Side chains at the interface of a nanobody and Mediator subunit 31

The starting design is a 115-residue nanobody that sets all three of its binding loops, the CDRs, against a mostly helical surface. Its target is Mediator of RNA polymerase II transcription subunit 31, from Piroplasmida.

Target sequence: MDDCAAVSAETDNVKTSAMIDAEHNDQMRFEAELEFVQCLGNPHYLHFLATRGYFEDRRFRAYISYLQYFRLPQYIQYVKYPYCIRILELLLDDSFVQSLSNQMAIDAIEHQLMAHWICFKHERH

Starting nanobody: QLQLVESGGGLVQAGGSMRLSCAASRNVNDYFMGWHRQAPGKQRELVAKIFYEVIDYADSVKGRFTISRDNTKNTVYLQMNSLKVEDTAVYYCAAQEARTRRRYWGQGTQVTVSS

The two are predicted to dock like this:
């Protein structure tokens, strides 16, 4: 679903094949980016990325910087777990990123996630 | 429509400093803001960009240029220090929407660094 009120679709009765392909590619890219952001909520996935050297790749770091747009109000609503947004923000901090290779740090993050979910669920009910 | 207006360009001697400003016609908190430059006969290149606390610079300007913004004035700045003759170019302000990647450009401001 197009949440930007696809102005081109509203103001133009005829779409070209190129316009339809561009809108589809834009939506596919957004969905892939959203899935990746939501995967950041998994501490084992963070550990995998760190141990495989992804955070040392300048292009990957630039991608993380680009994904900060999910912190904007109009995009944050699509992220199922607010924790993923906090992780995304922390990935800008080099010391946090360096800690992701350490299993004890991963265990601590996992413990905090479990405690957060228990407390969050309790407060809501 | 978002409109961007650059100012602050001009002539400066090598080793000098200059500050460019980019005034936006509306709030630009939602945009990736940046500066690009184009020297005669060359392709336009990214100089600096800023979004929230994330700042990125071209290698050729690191340590000499500083991008900043004042969200209350819808304005982005480029402080250029230790200017070199090779910094001579037309400098363009750019704003890019995240999801659509649509980009808006200013008209440009000339910066000329003399030896």

Residues are numbered sequentially along each chain, without an antibody numbering scheme. In CDR1, D30 meets target L72 and Q74, while F32 rests on target Y66 and Y69. CDR2 places F51, Y52, E53 and V54 across target Q68, Y69, R71, L72 and L92. In CDR3, A98 sits by target Y66 and Y69, and R99 and R101 reach the target helix running through Q27, R29, F30 and E33.

All structures and binding effects here are computed, and none has been tested experimentally. Each mutant is made from, and compared with, the best design so far, called the working design.

What happens when R101G removes a side chain from CDR3? Predicted affinity decreases sharply. The arginine forms a salt bridge with target E33, hydrogen-bonds to target Y66 and lies against target R29 despite their shared positive charge. Glycine can replace none of these side-chain interactions, which may be why the mutant has no reliable modeled position.

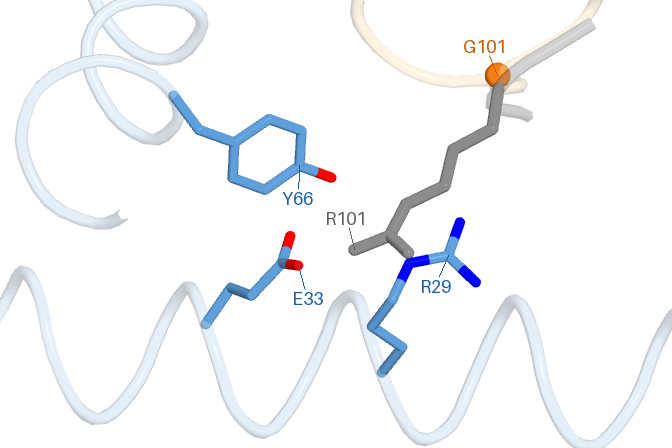
R101G laid onto the earlier design's pose, with the old side chain in gray, the new residue in orange and target R29, E33 and Y66 in blue. Here and below, any dashes link polar atoms that lie close in one sampled model; the discussion ignores those that don't recur across predictions.

How does an aromatic ring fare there, in R101F? Predicted affinity decreases, and the binding geometry is uncertain. Phenylalanine offers bulk for packing, but it has no charge for target E33 and no side-chain hydrogen bond for target Y66.

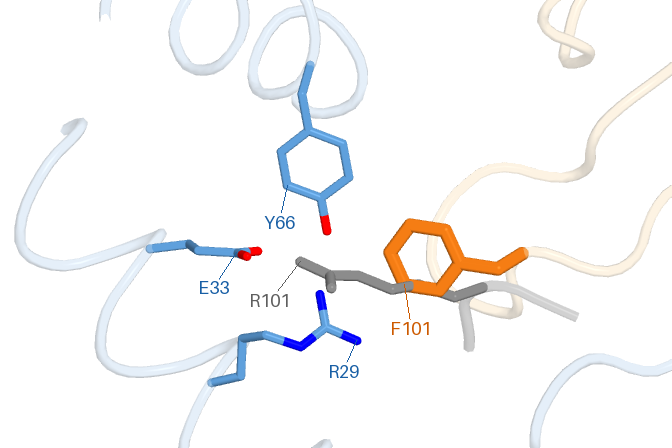
R101F with target R29, E33 and Y66.

What about A98L, earlier in the same loop? It brings a large decrease in predicted affinity. The alanine nestles against target Y69 while its backbone hydrogen-bonds to target Y66. Leucine's branched side chain may not fit so close to the target, though there is no dependable pose to confirm this.

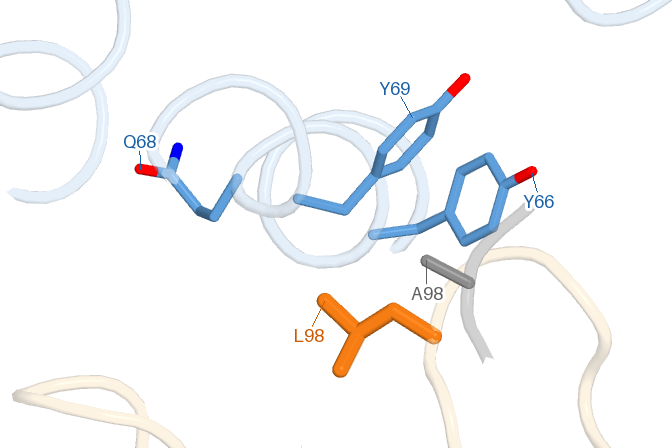
A98L with target Y66, Q68 and Y69.

What does adding a hydroxyl to CDR1 with F32Y do? Predicted affinity falls steeply. The phenylalanine lies against the target's Y66 and Y69, where an extra polar group could be awkward to accommodate. The mutant cannot be placed with confidence, so its own contacts are unknown.

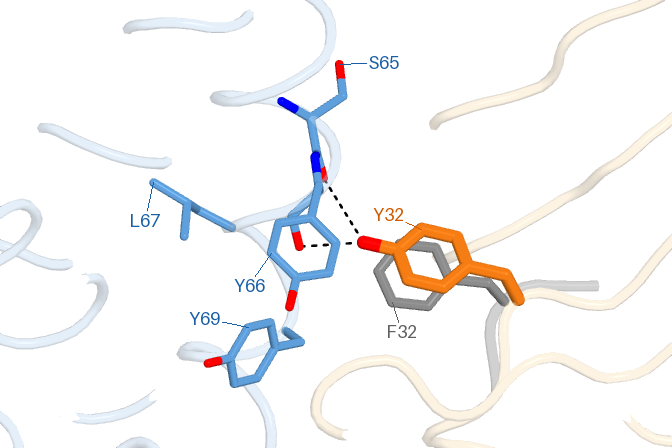
F32Y with target S65, Y66, L67 and Y69.

And taking a hydroxyl away in CDR2, with Y57F? Predicted affinity is essentially unchanged. Neither residue keeps a steady contact with the target, which fits the neutral result. The working design retains Y57.

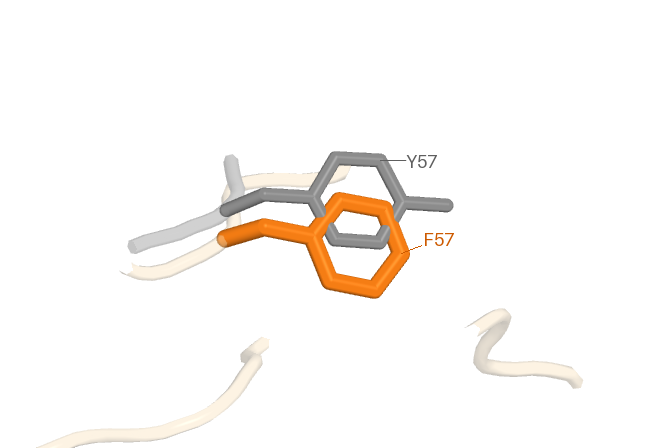
Y57F, with no target residue close enough to be drawn.

How does CDR3 respond to R99Y? Predicted affinity goes down. The arginine hydrogen-bonds to target Q27, makes a backbone hydrogen bond with target R29 and stretches along target F30 and Y75. A rigid ring may be unable to follow that flexible chain's path, although the mutant's placement is unresolved.

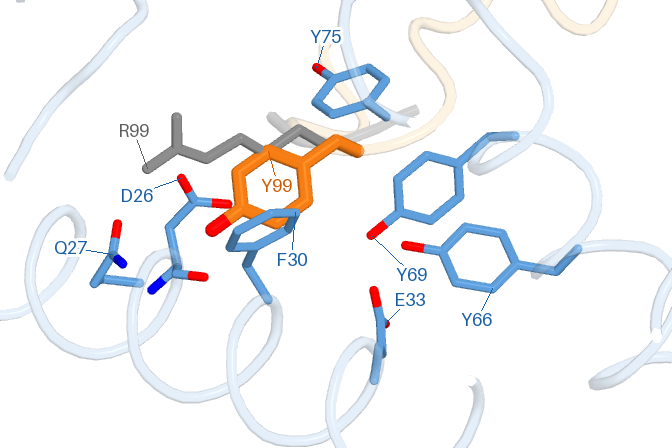
R99Y laid onto the earlier design's pose, with target residues including Q27, F30 and Y75.

What comes of R101Y, which offers both a ring and a polar tip? The result is a large drop in predicted affinity, with no trustworthy pose. Tyrosine can form hydrogen bonds but, like glycine and phenylalanine, cannot make a salt bridge with target E33. That shared loss suggests the arginine's charge matters.

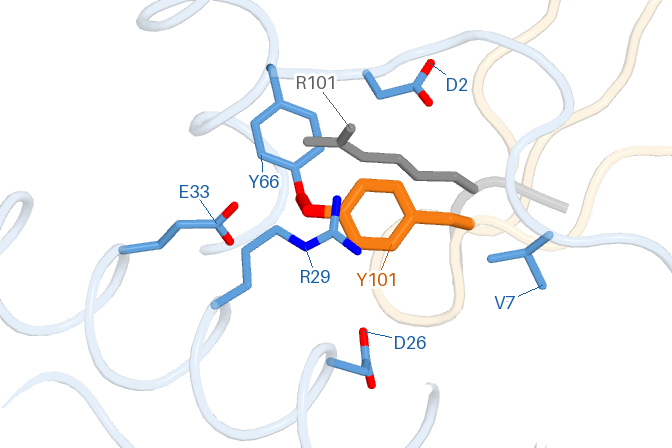
R101Y with target residues including R29, E33 and Y66.

What is the effect of T100S, which trims a methyl group from CDR3? Predicted affinity decreases, and the pose becomes uncertain. The threonine only grazes target D26 and R29, so its contacts do not explain the result.

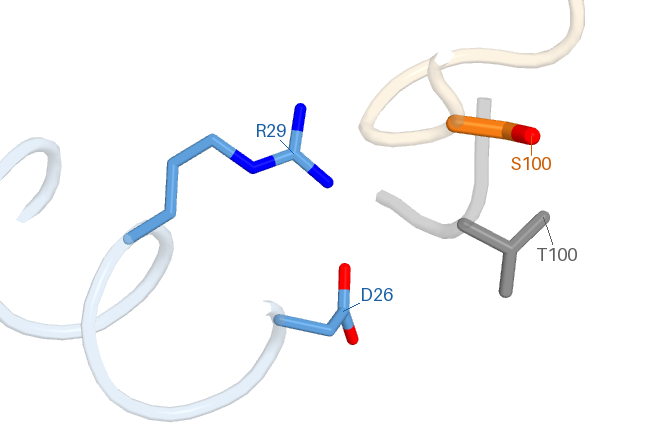
T100S with target D26 and R29.

What if A98P puts a proline into CDR3? Predicted affinity increases, and this mutant becomes the working design. Proline keeps both the backbone hydrogen bond to target Y66 and the packing against target Y69. With the contacts unchanged, a plausible explanation is that its ring restricts the backbone to a shape suited to binding.

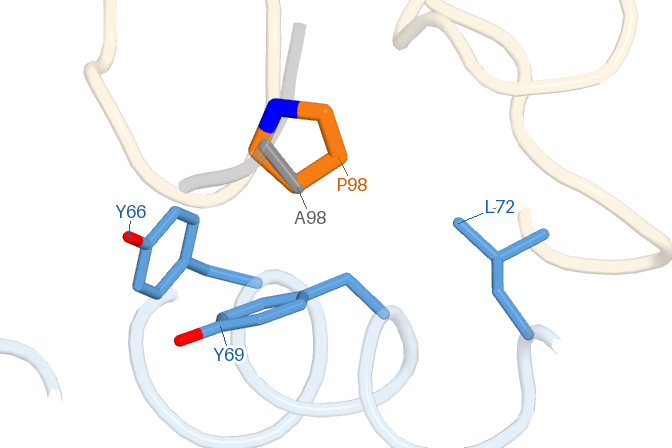
A98P with target Y66, Y69 and L72.

How does T100S behave with that proline in place? Predicted affinity decreases sharply, again without a well-defined pose. Threonine still only brushes target D26 and R29. Its branched side chain may help shape the loop in a way serine cannot, which would fit the losses in both backgrounds.

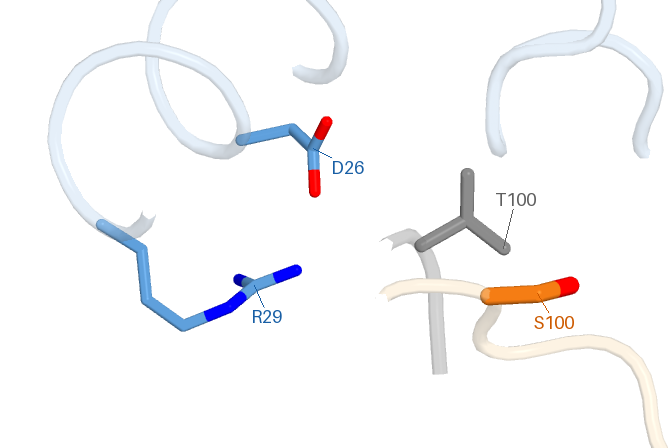
T100S in the proline-containing loop, with target D26 and R29.

What follows when F32M trades the CDR1 ring for a flexible chain? Predicted affinity drops a long way, and no convincing arrangement emerges. Methionine is hydrophobic but lacks the flat face that phenylalanine presents to target Y66 and Y69. Shape seems to count here as well as hydrophobicity.

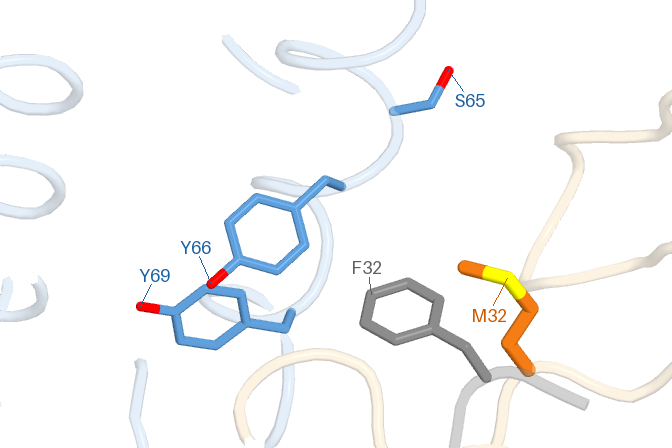
F32M with target S65, Y66 and Y69.

How does E53L play out in CDR2? It causes a large decrease in predicted affinity. The glutamate forms a salt bridge with target R71 and touches target L92. Leucine could in principle suit that hydrophobic neighbor, but it gives up the charge pair, a likely reason the complex can no longer be modeled reliably.

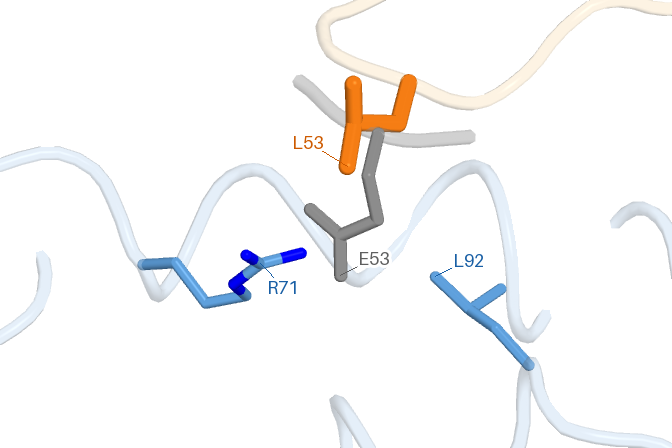
E53L with target R71 and L92.

What does methionine do in CDR3, as R99M? Predicted affinity rises, and the mutation joins A98P in the working design. Methionine preserves the backbone hydrogen bond with target R29 and the packing against target F30 and Y75. The hydrogen bond to target Q27 disappears, as does the contact between binder F32 and target Y69. This aromatic patch probably values arginine's long, flexible stem more than its charged tip, and methionine supplies a similar stem where tyrosine does not.

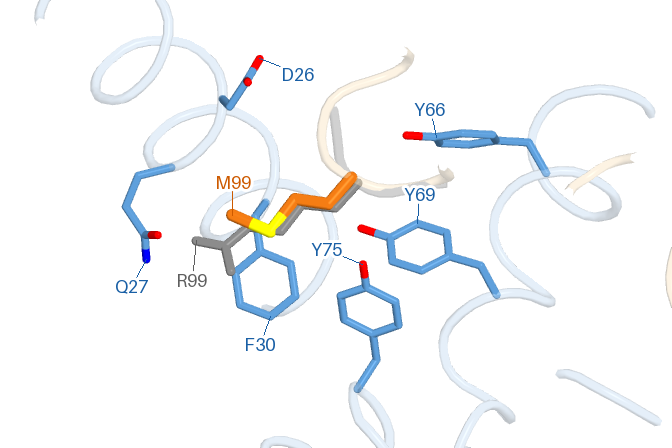
R99M with target residues including Q27, F30 and Y75.

What about the much larger side chain of D30W in CDR1? Predicted affinity decreases greatly. The aspartate sits against target L72 and hydrogen-bonds to target Q74. Tryptophan may crowd the site or forfeit that bond, but the pose is too uncertain to tell.

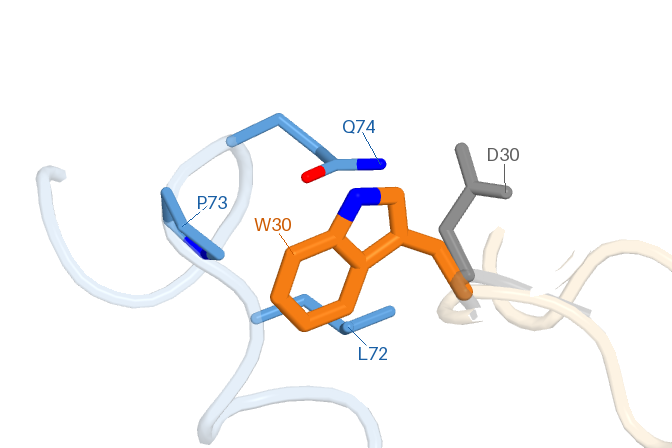
D30W laid onto the earlier design's pose, with target L72, P73 and Q74.

Where does F51L in CDR2 lead? Predicted affinity is much lower. Phenylalanine spans target Q68, Y69 and L72, whereas leucine no longer reaches Q68. Nearby, binder D30 loses its contact with target L72 and its hydrogen bond to target Q74, now simply resting against the latter. Binder F32 regains target Y69, and binder Y52 gains a hydrogen bond to the backbone of target R71, but these apparently do not compensate. The broad ring may help seat both CDR1 and CDR2.

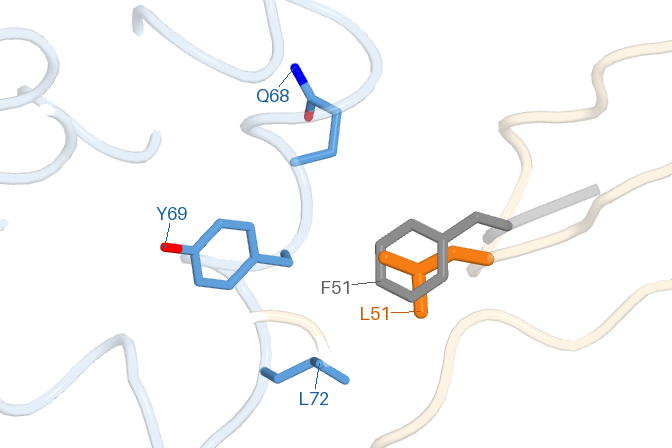
F51L with target Q68, Y69 and L72.

How does F32Y fare alongside A98P and R99M? Predicted affinity decreases. In this background phenylalanine packs only against target Y66, while tyrosine also reaches target Y69 and hydrogen-bonds to the Y66 backbone. However, binder P98 loses its own backbone hydrogen bond to target Y66. The hydroxyl may therefore gain its interaction at the expense of a more useful one.

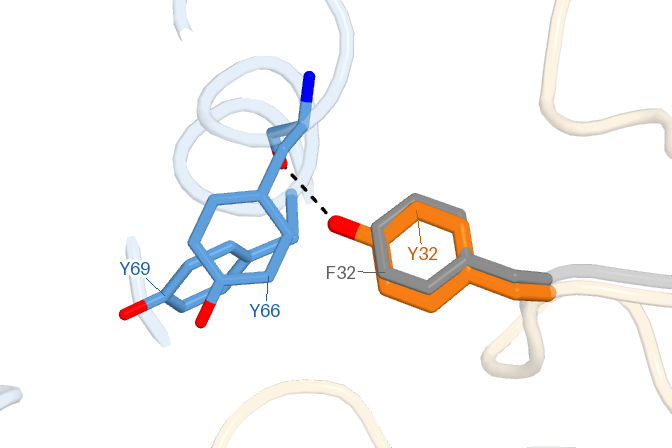
F32Y with target Y66 and Y69.

What happens when E53D shortens the CDR2 acid by one carbon? Predicted affinity declines. Aspartate keeps the salt bridge with target R71 but loses touch with target L92. The loss is milder than with leucine, suggesting that charge matters most and glutamate's reach adds to it.

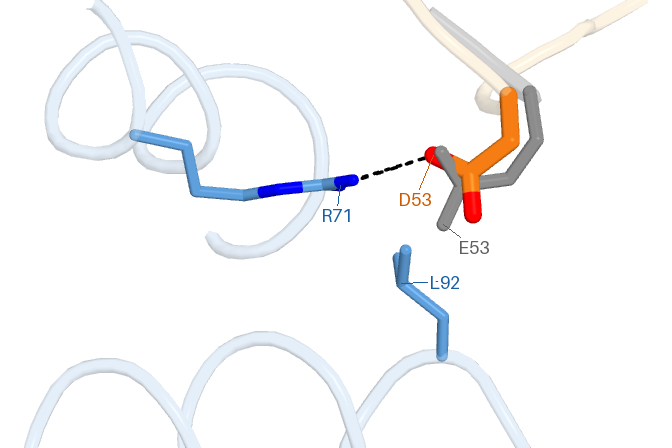
E53D with target R71 and L92.

And Y52L, one position along in CDR2? Predicted affinity increases, so the mutation is carried forward. Tyrosine lies against target R71 and L72, while leucine contacts only R71, and binder F32 recovers its packing against target Y69. The smaller side chain may let the neighboring loop settle more comfortably.

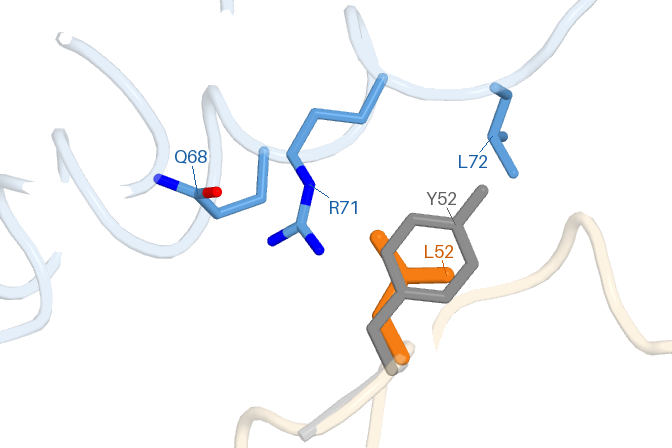
Y52L with target Q68, R71 and L72.

The best design overall is Y52L/A98P/R99M, with a confidently modeled interface and a large increase in predicted affinity over the start.

Final nanobody: QLQLVESGGGLVQAGGSMRLSCAASRNVNDYFMGWHRQAPGKQRELVAKIFLEVIDYADSVKGRFTISRDNTKNTVYLQMNSLKVEDTAVYYCAAQEPMTRRRYWGQGTQVTVSS

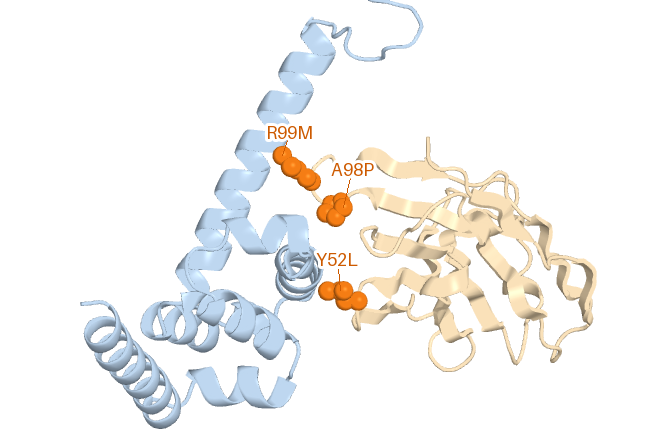
The final complex, with the target in pale blue, the binder in pale orange and the side chains changed by Y52L/A98P/R99M as orange spheres.

Against this target, the predictions favor phenylalanines at binder positions 32 and 51 to cover the surface around target Y66, Y69 and L72. They also favor long, charged side chains on either side: E53 for target R71, and R101 for target E33 and Y66. Small, polar D30 suits target Q74. The final model adds a salt bridge from framework D59 to target R58, though no mutant tests its value.

The predicted gains come from leucine at binder position 52, proline at 98 and a flexible, uncharged methionine at 99 against target F30 and Y75, with threonine retained at 100. The models disfavor tryptophan at 30, leucine at 51 or 98, tyrosine or methionine at 32, tyrosine at 99, a shorter acid at 53, and loss of the charge at 53 or 101.